Variants of a minibinder against methylmalonyl-CoA epimerase

The target was methylmalonyl-CoA epimerase from Rhodobacterales.

Target sequence: MTWFRPLAALIALFWAAPLVAAQEAPDLLSRWVEEPRAAYPVGEAELEDFEFRARPIVVFADGPGDPQFERQVAFLAERIDELTARDVIVLIDTDPDARSPIRRALRPRGFAVILIGKDGRIAQRKPAPFTGRELIHAIDKLPLRQQEIRDANRPFDRPGAQAMPFSRTE

Starting binder sequence: HHHSDDEDEERRARERVMYGIVIRGLLDSAAELQAQLLQEPPGSRRARKLERKIDQRLKAAEKIIRKLEAVEAE

In silico complex, binder last:
């Protein structure tokens, strides 16, 4: 029976498992792809991580017991499938002391809800809860969203329709 | 009244999903804070602050669980 291992290797494996778990948590984009209908803590993510991939809705509060945070969560829950269909990732930051990169970039004061377009620009900022309907309407006015809607409505069997993703002023 | 039963059921199903998502997010945040707490001297000022933040998240998750239970009881 040969089930021994070098003691140093066993100690290293035992100690490395917690370090790997602490260092190698999947990034938010990968977690969101696996479960798009989740609210994710901002952690150490940066807004650039989502550029041209997702539309962050960032909910800031001084703590998770803030009634405006609770109301905002309920509003998002009511429309989560429609928001997910628009590539929304819900991000939460209820710990100002952590000074997350996203909090430092957006500089909220107390409770705030901020919608970021796929181009990385702030589309809406409000110091009060947004309804899901308001958020959907705001998203549907964004240029990249309007382009997505036009592309989805084009006949796919017409020659050249896919070669003209931008039907602007021409 | 049988009209709208399917629409009400679908709405409740979406609400259950989102409440579950928020609960999971709060519990994940509490777990990250717990990992930080394990690295602190017991009883330190930082440790007590982390304990308070963990408690806030667990209490908030409990409130949402109660809302989810109320939806399921209807």
């Amino acid at each position: 029976m040969t089930w021994f291992r070098p003691l140093a290797a066993l100690i290293a494996l035992f100690w490395a498992a917690p370090l790997v778990a602490a260092q190698e948590a999947p990034d938010l984009l990968s977690r969101w792809v696996e479960e798009p209908r989740a609210a994710y803590p901002v952690g150490e993510a940066e807004l650039e991580d989502f550029e041209f991939r997702a539309r962050p809705i960032v909910v800031f509060a001084d703590g998770p017991g803030d009634p405006q945070f609770e109301r905002q969560v309920a509003f998002l829950a009511e429309r989560i499938d429609e928001l997910t269909a628009r590539d929304v990732i819900v991000l939460i930051d209820t710990d100002p002391d952590a000074r997350s990169p996203i909090r430092r970039a957006l500089r909220p004061r107390g409770f705030a809800v901020i919608l970021i377009g796929k181009d990385g620009r702030i589309a809406q900022r409000k110091p009060a809860p947004f309804t899901g309907r308001e958020l959907i309407h705001a998203i549907d006015k964004l240029p990249l969203r309007q382009q997505e809607i036009r592309d989805a409505n084009r006949p796919f069997d017409r020659p050249g329709a896919q070669a003209m993703p931008f039907s602007r002023t021409e | 009244h049988h009209h709208s039963d399917d629409e009400d059921e679908e709405r409740r199903a979406r609400e259950r999903v989102m409440y579950g998502i928020v609960i999971r997010g709060l519990l994940d945040s509490a777990a990250e804070l717990q990992a930080q707490l394990l690295q602190e001297p017991p009883g330190s000022r930082r440790a007590r602050k982390l304990e308070r933040k963990i408690d806030q998240r667990l209490k908030a998750a409990e409130k949402i669980i109660r809302k989810l239970e109320a939806v399921e009881a209807e």

Nothing here was measured, and all structures and outcomes are computational predictions.

The first step, R57W in the binder's second helix, was predicted to be neutral. The arginine had rested on target P64 and hydrogen bonded to the backbone of target T94. Tryptophan also made a hydrogen bond to T94 and spread across target P64, T94 and D95. The binder shifted, gaining some first-helix contacts and losing others, which may have cancelled out. The starting design remained the running best.

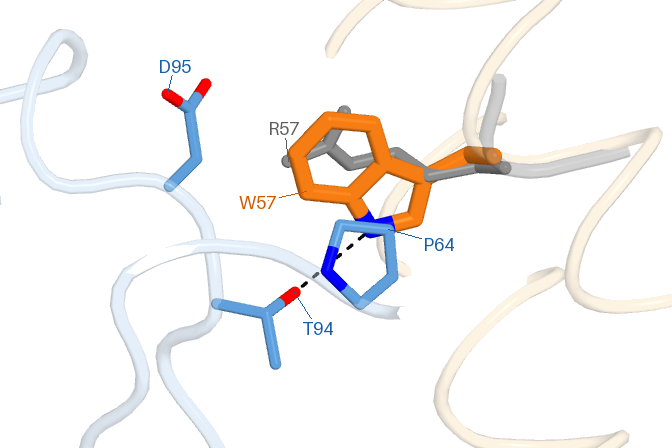
R57W beside target P64, T94 and D95, with the old side chain in gray, the new one in orange and target residues in blue. Here and below, any dashes link polar atoms that lie close in one sampled model; the text counts only contacts that most of the models share.

Y19L, in the first helix, also came out neutral and was not kept. Tyrosine had only grazed target A74 and A77, and after a shift in pose leucine only grazed target V73. Neither side chain seemed engaged enough to matter much.

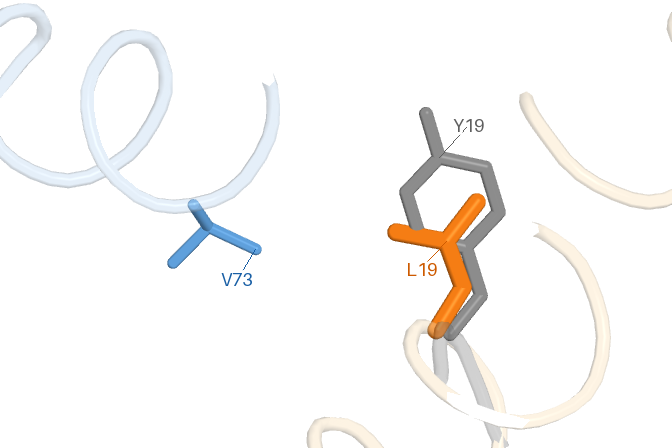
Y19L with target V73.

The prediction for A60Y, in the second helix, was deleterious, so alanine stayed. Its methyl group had sat against target P64. The variant could not be placed reliably on the target, so its contacts are unknown, but a likely explanation is that the space beside the proline was too small for an aromatic ring.

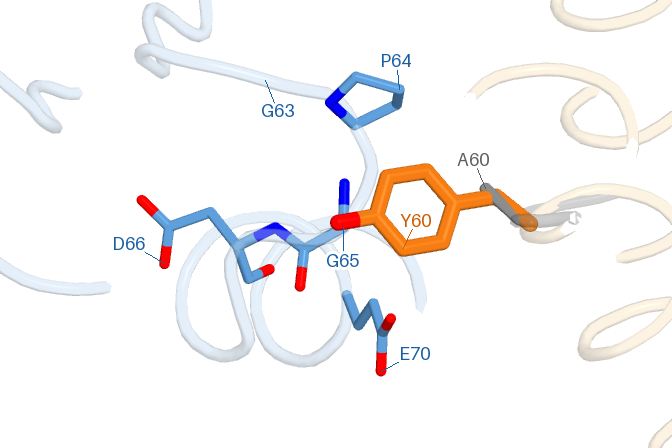
A60Y laid onto the earlier pose, near target P64, G65, D66 and E70.

One helical turn away, Q56K was likewise predicted to be deleterious and was dropped. Glutamine had also leaned on target P64, and with lysine no dependable binding mode emerged. A charged amine may have been a poor match for the nonpolar proline ring, though there were no new contacts to confirm this.

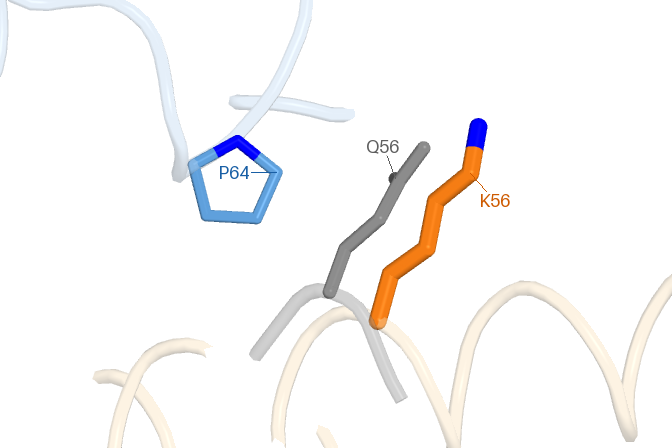
Q56K with target P64.

E32Q, in the first helix, made no appreciable difference to the prediction and was set aside. Neither glutamate nor its uncharged amide made a lasting contact with the target.

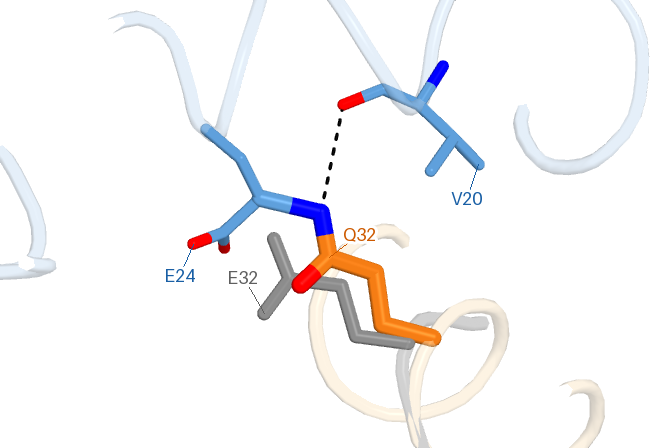
E32Q with target V20 and E24.

The next step, E15F in the first helix, was predicted to be strongly beneficial. Glutamate had held its negative charge close to that of target E78. Phenylalanine instead lay against A74, A77 and E78 on a target helix. The mutation probably did two things, removing a repulsion and covering the shallow hydrophobic surface formed by two alanines.

The binder resettled as well. Its R11 formed a salt bridge with target E78, its R14 reached target I80, and its V17 met target A38. In the second helix, binder Q56 and R57 came away from target P64, and R57 lost its hydrogen bond to target T94. This variant became the running best.

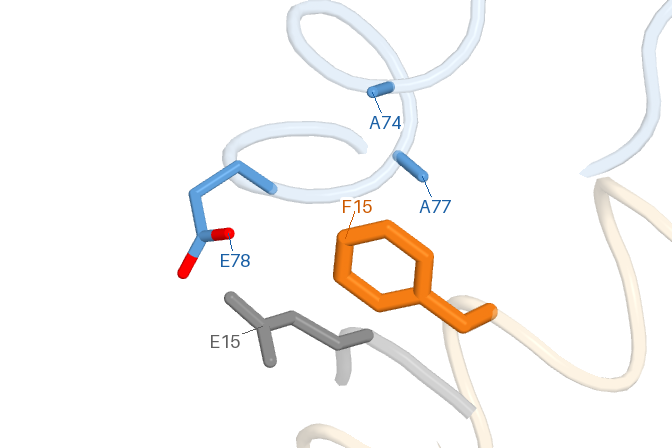
E15F with target A74, A77 and E78.

On that background, L26N in the first helix was strongly deleterious in the prediction and was discarded. Leucine had made a hydrophobic contact with target P64, whereas the asparagine variant found no convincing position on the target. The two side chains are of broadly similar size, which suggests that the nonpolar character of leucine was what mattered.

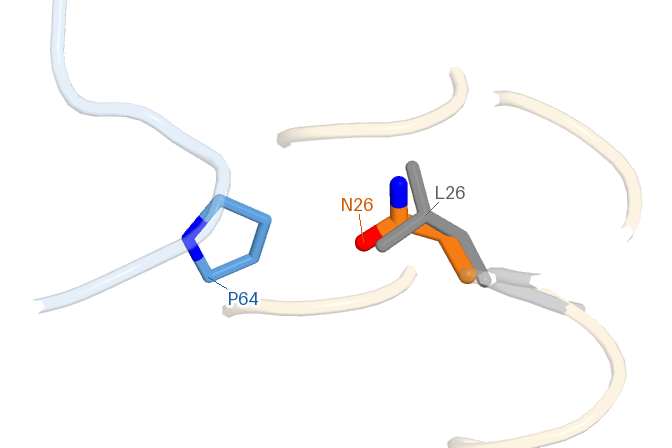
L26N laid onto the earlier pose, beside target P64.

Further along the first helix, L33F was predicted to be beneficial. Leucine had made no consistent contact, and even the larger phenylalanine only brushed target D95. Elsewhere, binder M18 picked up target A38, and binder R57 recovered both its contact with target P64 and its hydrogen bond to the T94 backbone. R57 gave up a salt bridge to target D95, and binder K67 left target E70. The ring's own contact hardly explains the gain, so the effect may have been indirect. L33F joined E15F in the running best.

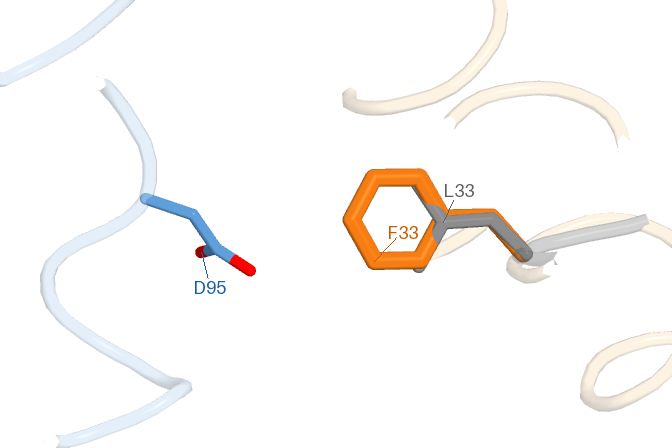
L33F with target D95.

I21L, in the middle of the first helix, gave a neutral prediction and was not adopted. Isoleucine had touched A38 and Y40 in a target loop. Leucine kept only A38, while a shift in pose returned binder Q56 to target P64. The exact shape of the hydrophobic side chain appeared to count for little.

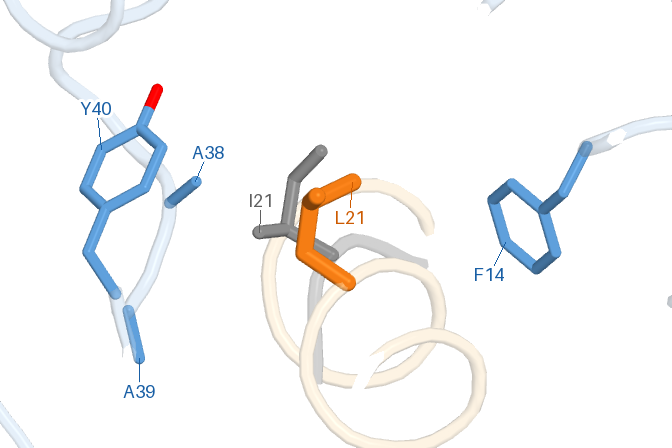
I21L with target F14, A38, A39 and Y40.

Reversing a charge in the second helix, K53E was predicted to be strongly deleterious. Lysine had formed salt bridges with target D95 and D97. Glutamate lost both and brought its own negative charge close to D97, and the binder moved. Trading attraction for repulsion at this acidic loop was the likely cause, and lysine was retained.

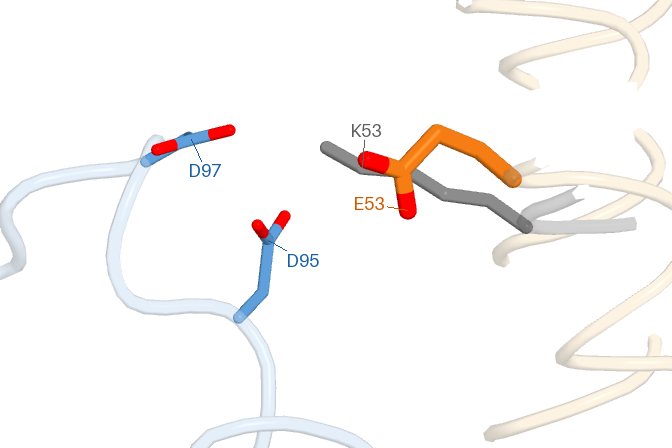
K53E with target D95 and D97.

The nearby mutation K49R left the prediction essentially unchanged. Although the pose moved, arginine made the same salt bridge to target D97 as lysine had, so either positive side chain seemed to serve. The running best kept its lysine.

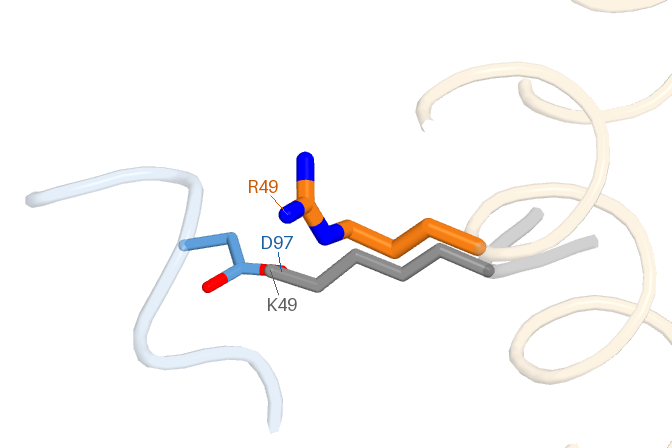
K49R with target D97.

E62D, also in the second helix, was computed to be neutral and was not carried forward. It shortened an acidic side chain that had no stable partner on the target before or after.

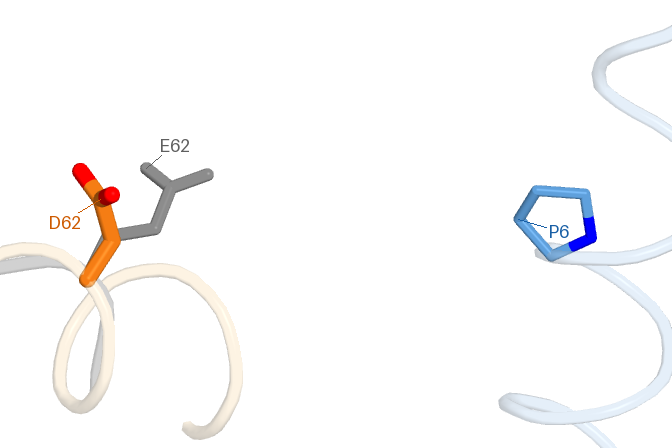
E62D with target P6.

Back in the first helix, I21S was predicted to be beneficial. Serine gave up the isoleucine's contact with target Y40 but stayed against target A38 and added a hydrogen bond to the backbone of target A39. As the pose adjusted, binder V22 met target V73 and binder Q56 met target P64, while binder M18 left target A38. Since leucine had brought no gain here, the benefit plausibly came from a small hydroxyl-bearing side chain that could approach the loop and pair with its backbone. I21S was added to the running best.

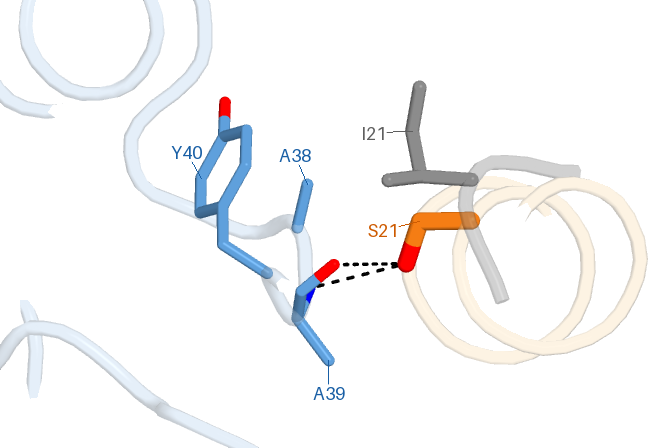
I21S with target A38, A39 and Y40.

A neutral prediction followed for R57L in the second helix, and arginine stayed. Leucine still lay on target P64 but could not hydrogen bond to target T94, and binder Q56 slipped off the proline. Together with the earlier tryptophan variant, this suggested that neither the charge nor the hydrogen bond was essential. What all three side chains shared was contact with P64.

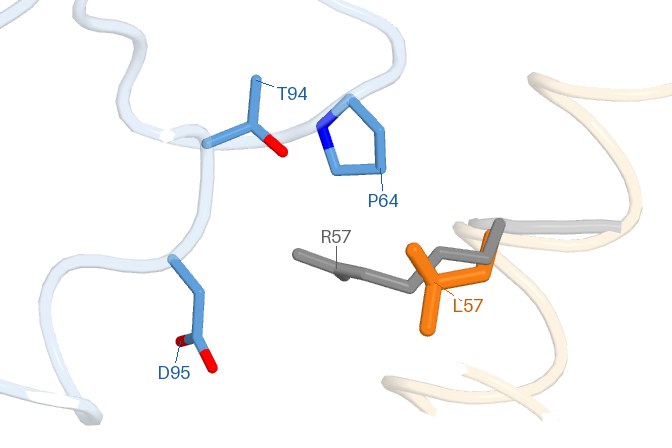
R57L with target P64, T94 and D95.

E32R, in the first helix, was predicted to be neutral too and was not kept. Like glutamate and glutamine before it, arginine made no persistent contact, so the target appeared indifferent to charge at this position.

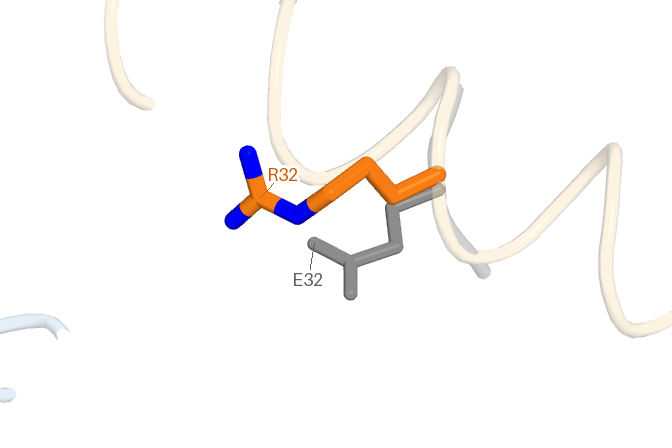
E32R, with no target residue near enough to be drawn.

The best design overall carried E15F, I21S and L33F. It was predicted to be far better than the start, with a confidently modelled interface.

Final binder sequence: HHHSDDEDEERRARFRVMYGSVIRGLLDSAAEFQAQLLQEPPGSRRARKLERKIDQRLKAAEKIIRKLEAVEAE

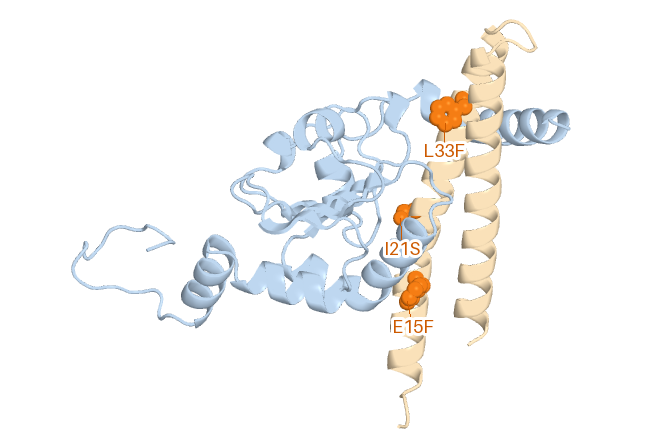
The final complex, with the target in pale blue, the binder in pale orange and the side chains that differ from the start as orange spheres.

The predictions favor a binder whose first helix lays hydrophobic side chains along the target helix spanning F69 to I80. Binder F15 covered target A74, A77 and E78, with binder M18, Y19 and V22 extending that surface. At its edge, binder R11 and R14 paired with target E78 and D81. By the target loop at A38 and A39, binder V17 supplied packing, and position 21 favored a small hydrogen-bonding serine over isoleucine or leucine. Phenylalanine was preferred to leucine at binder position 33, for less clear reasons.

Around target P64, the predictions favor a nonpolar residue at binder position 26, a small one at 60 and glutamine over lysine at 56, while 57 is permissive. They also favor positive side chains opposite the target's acids, with binder 49 and 53 facing the loop of D95 and D97; binder K63, which was never varied, paired similarly with target E70. The things to avoid in the binder are acidic residues at 15 or 53, a polar amide at 26 and a bulky ring at 60.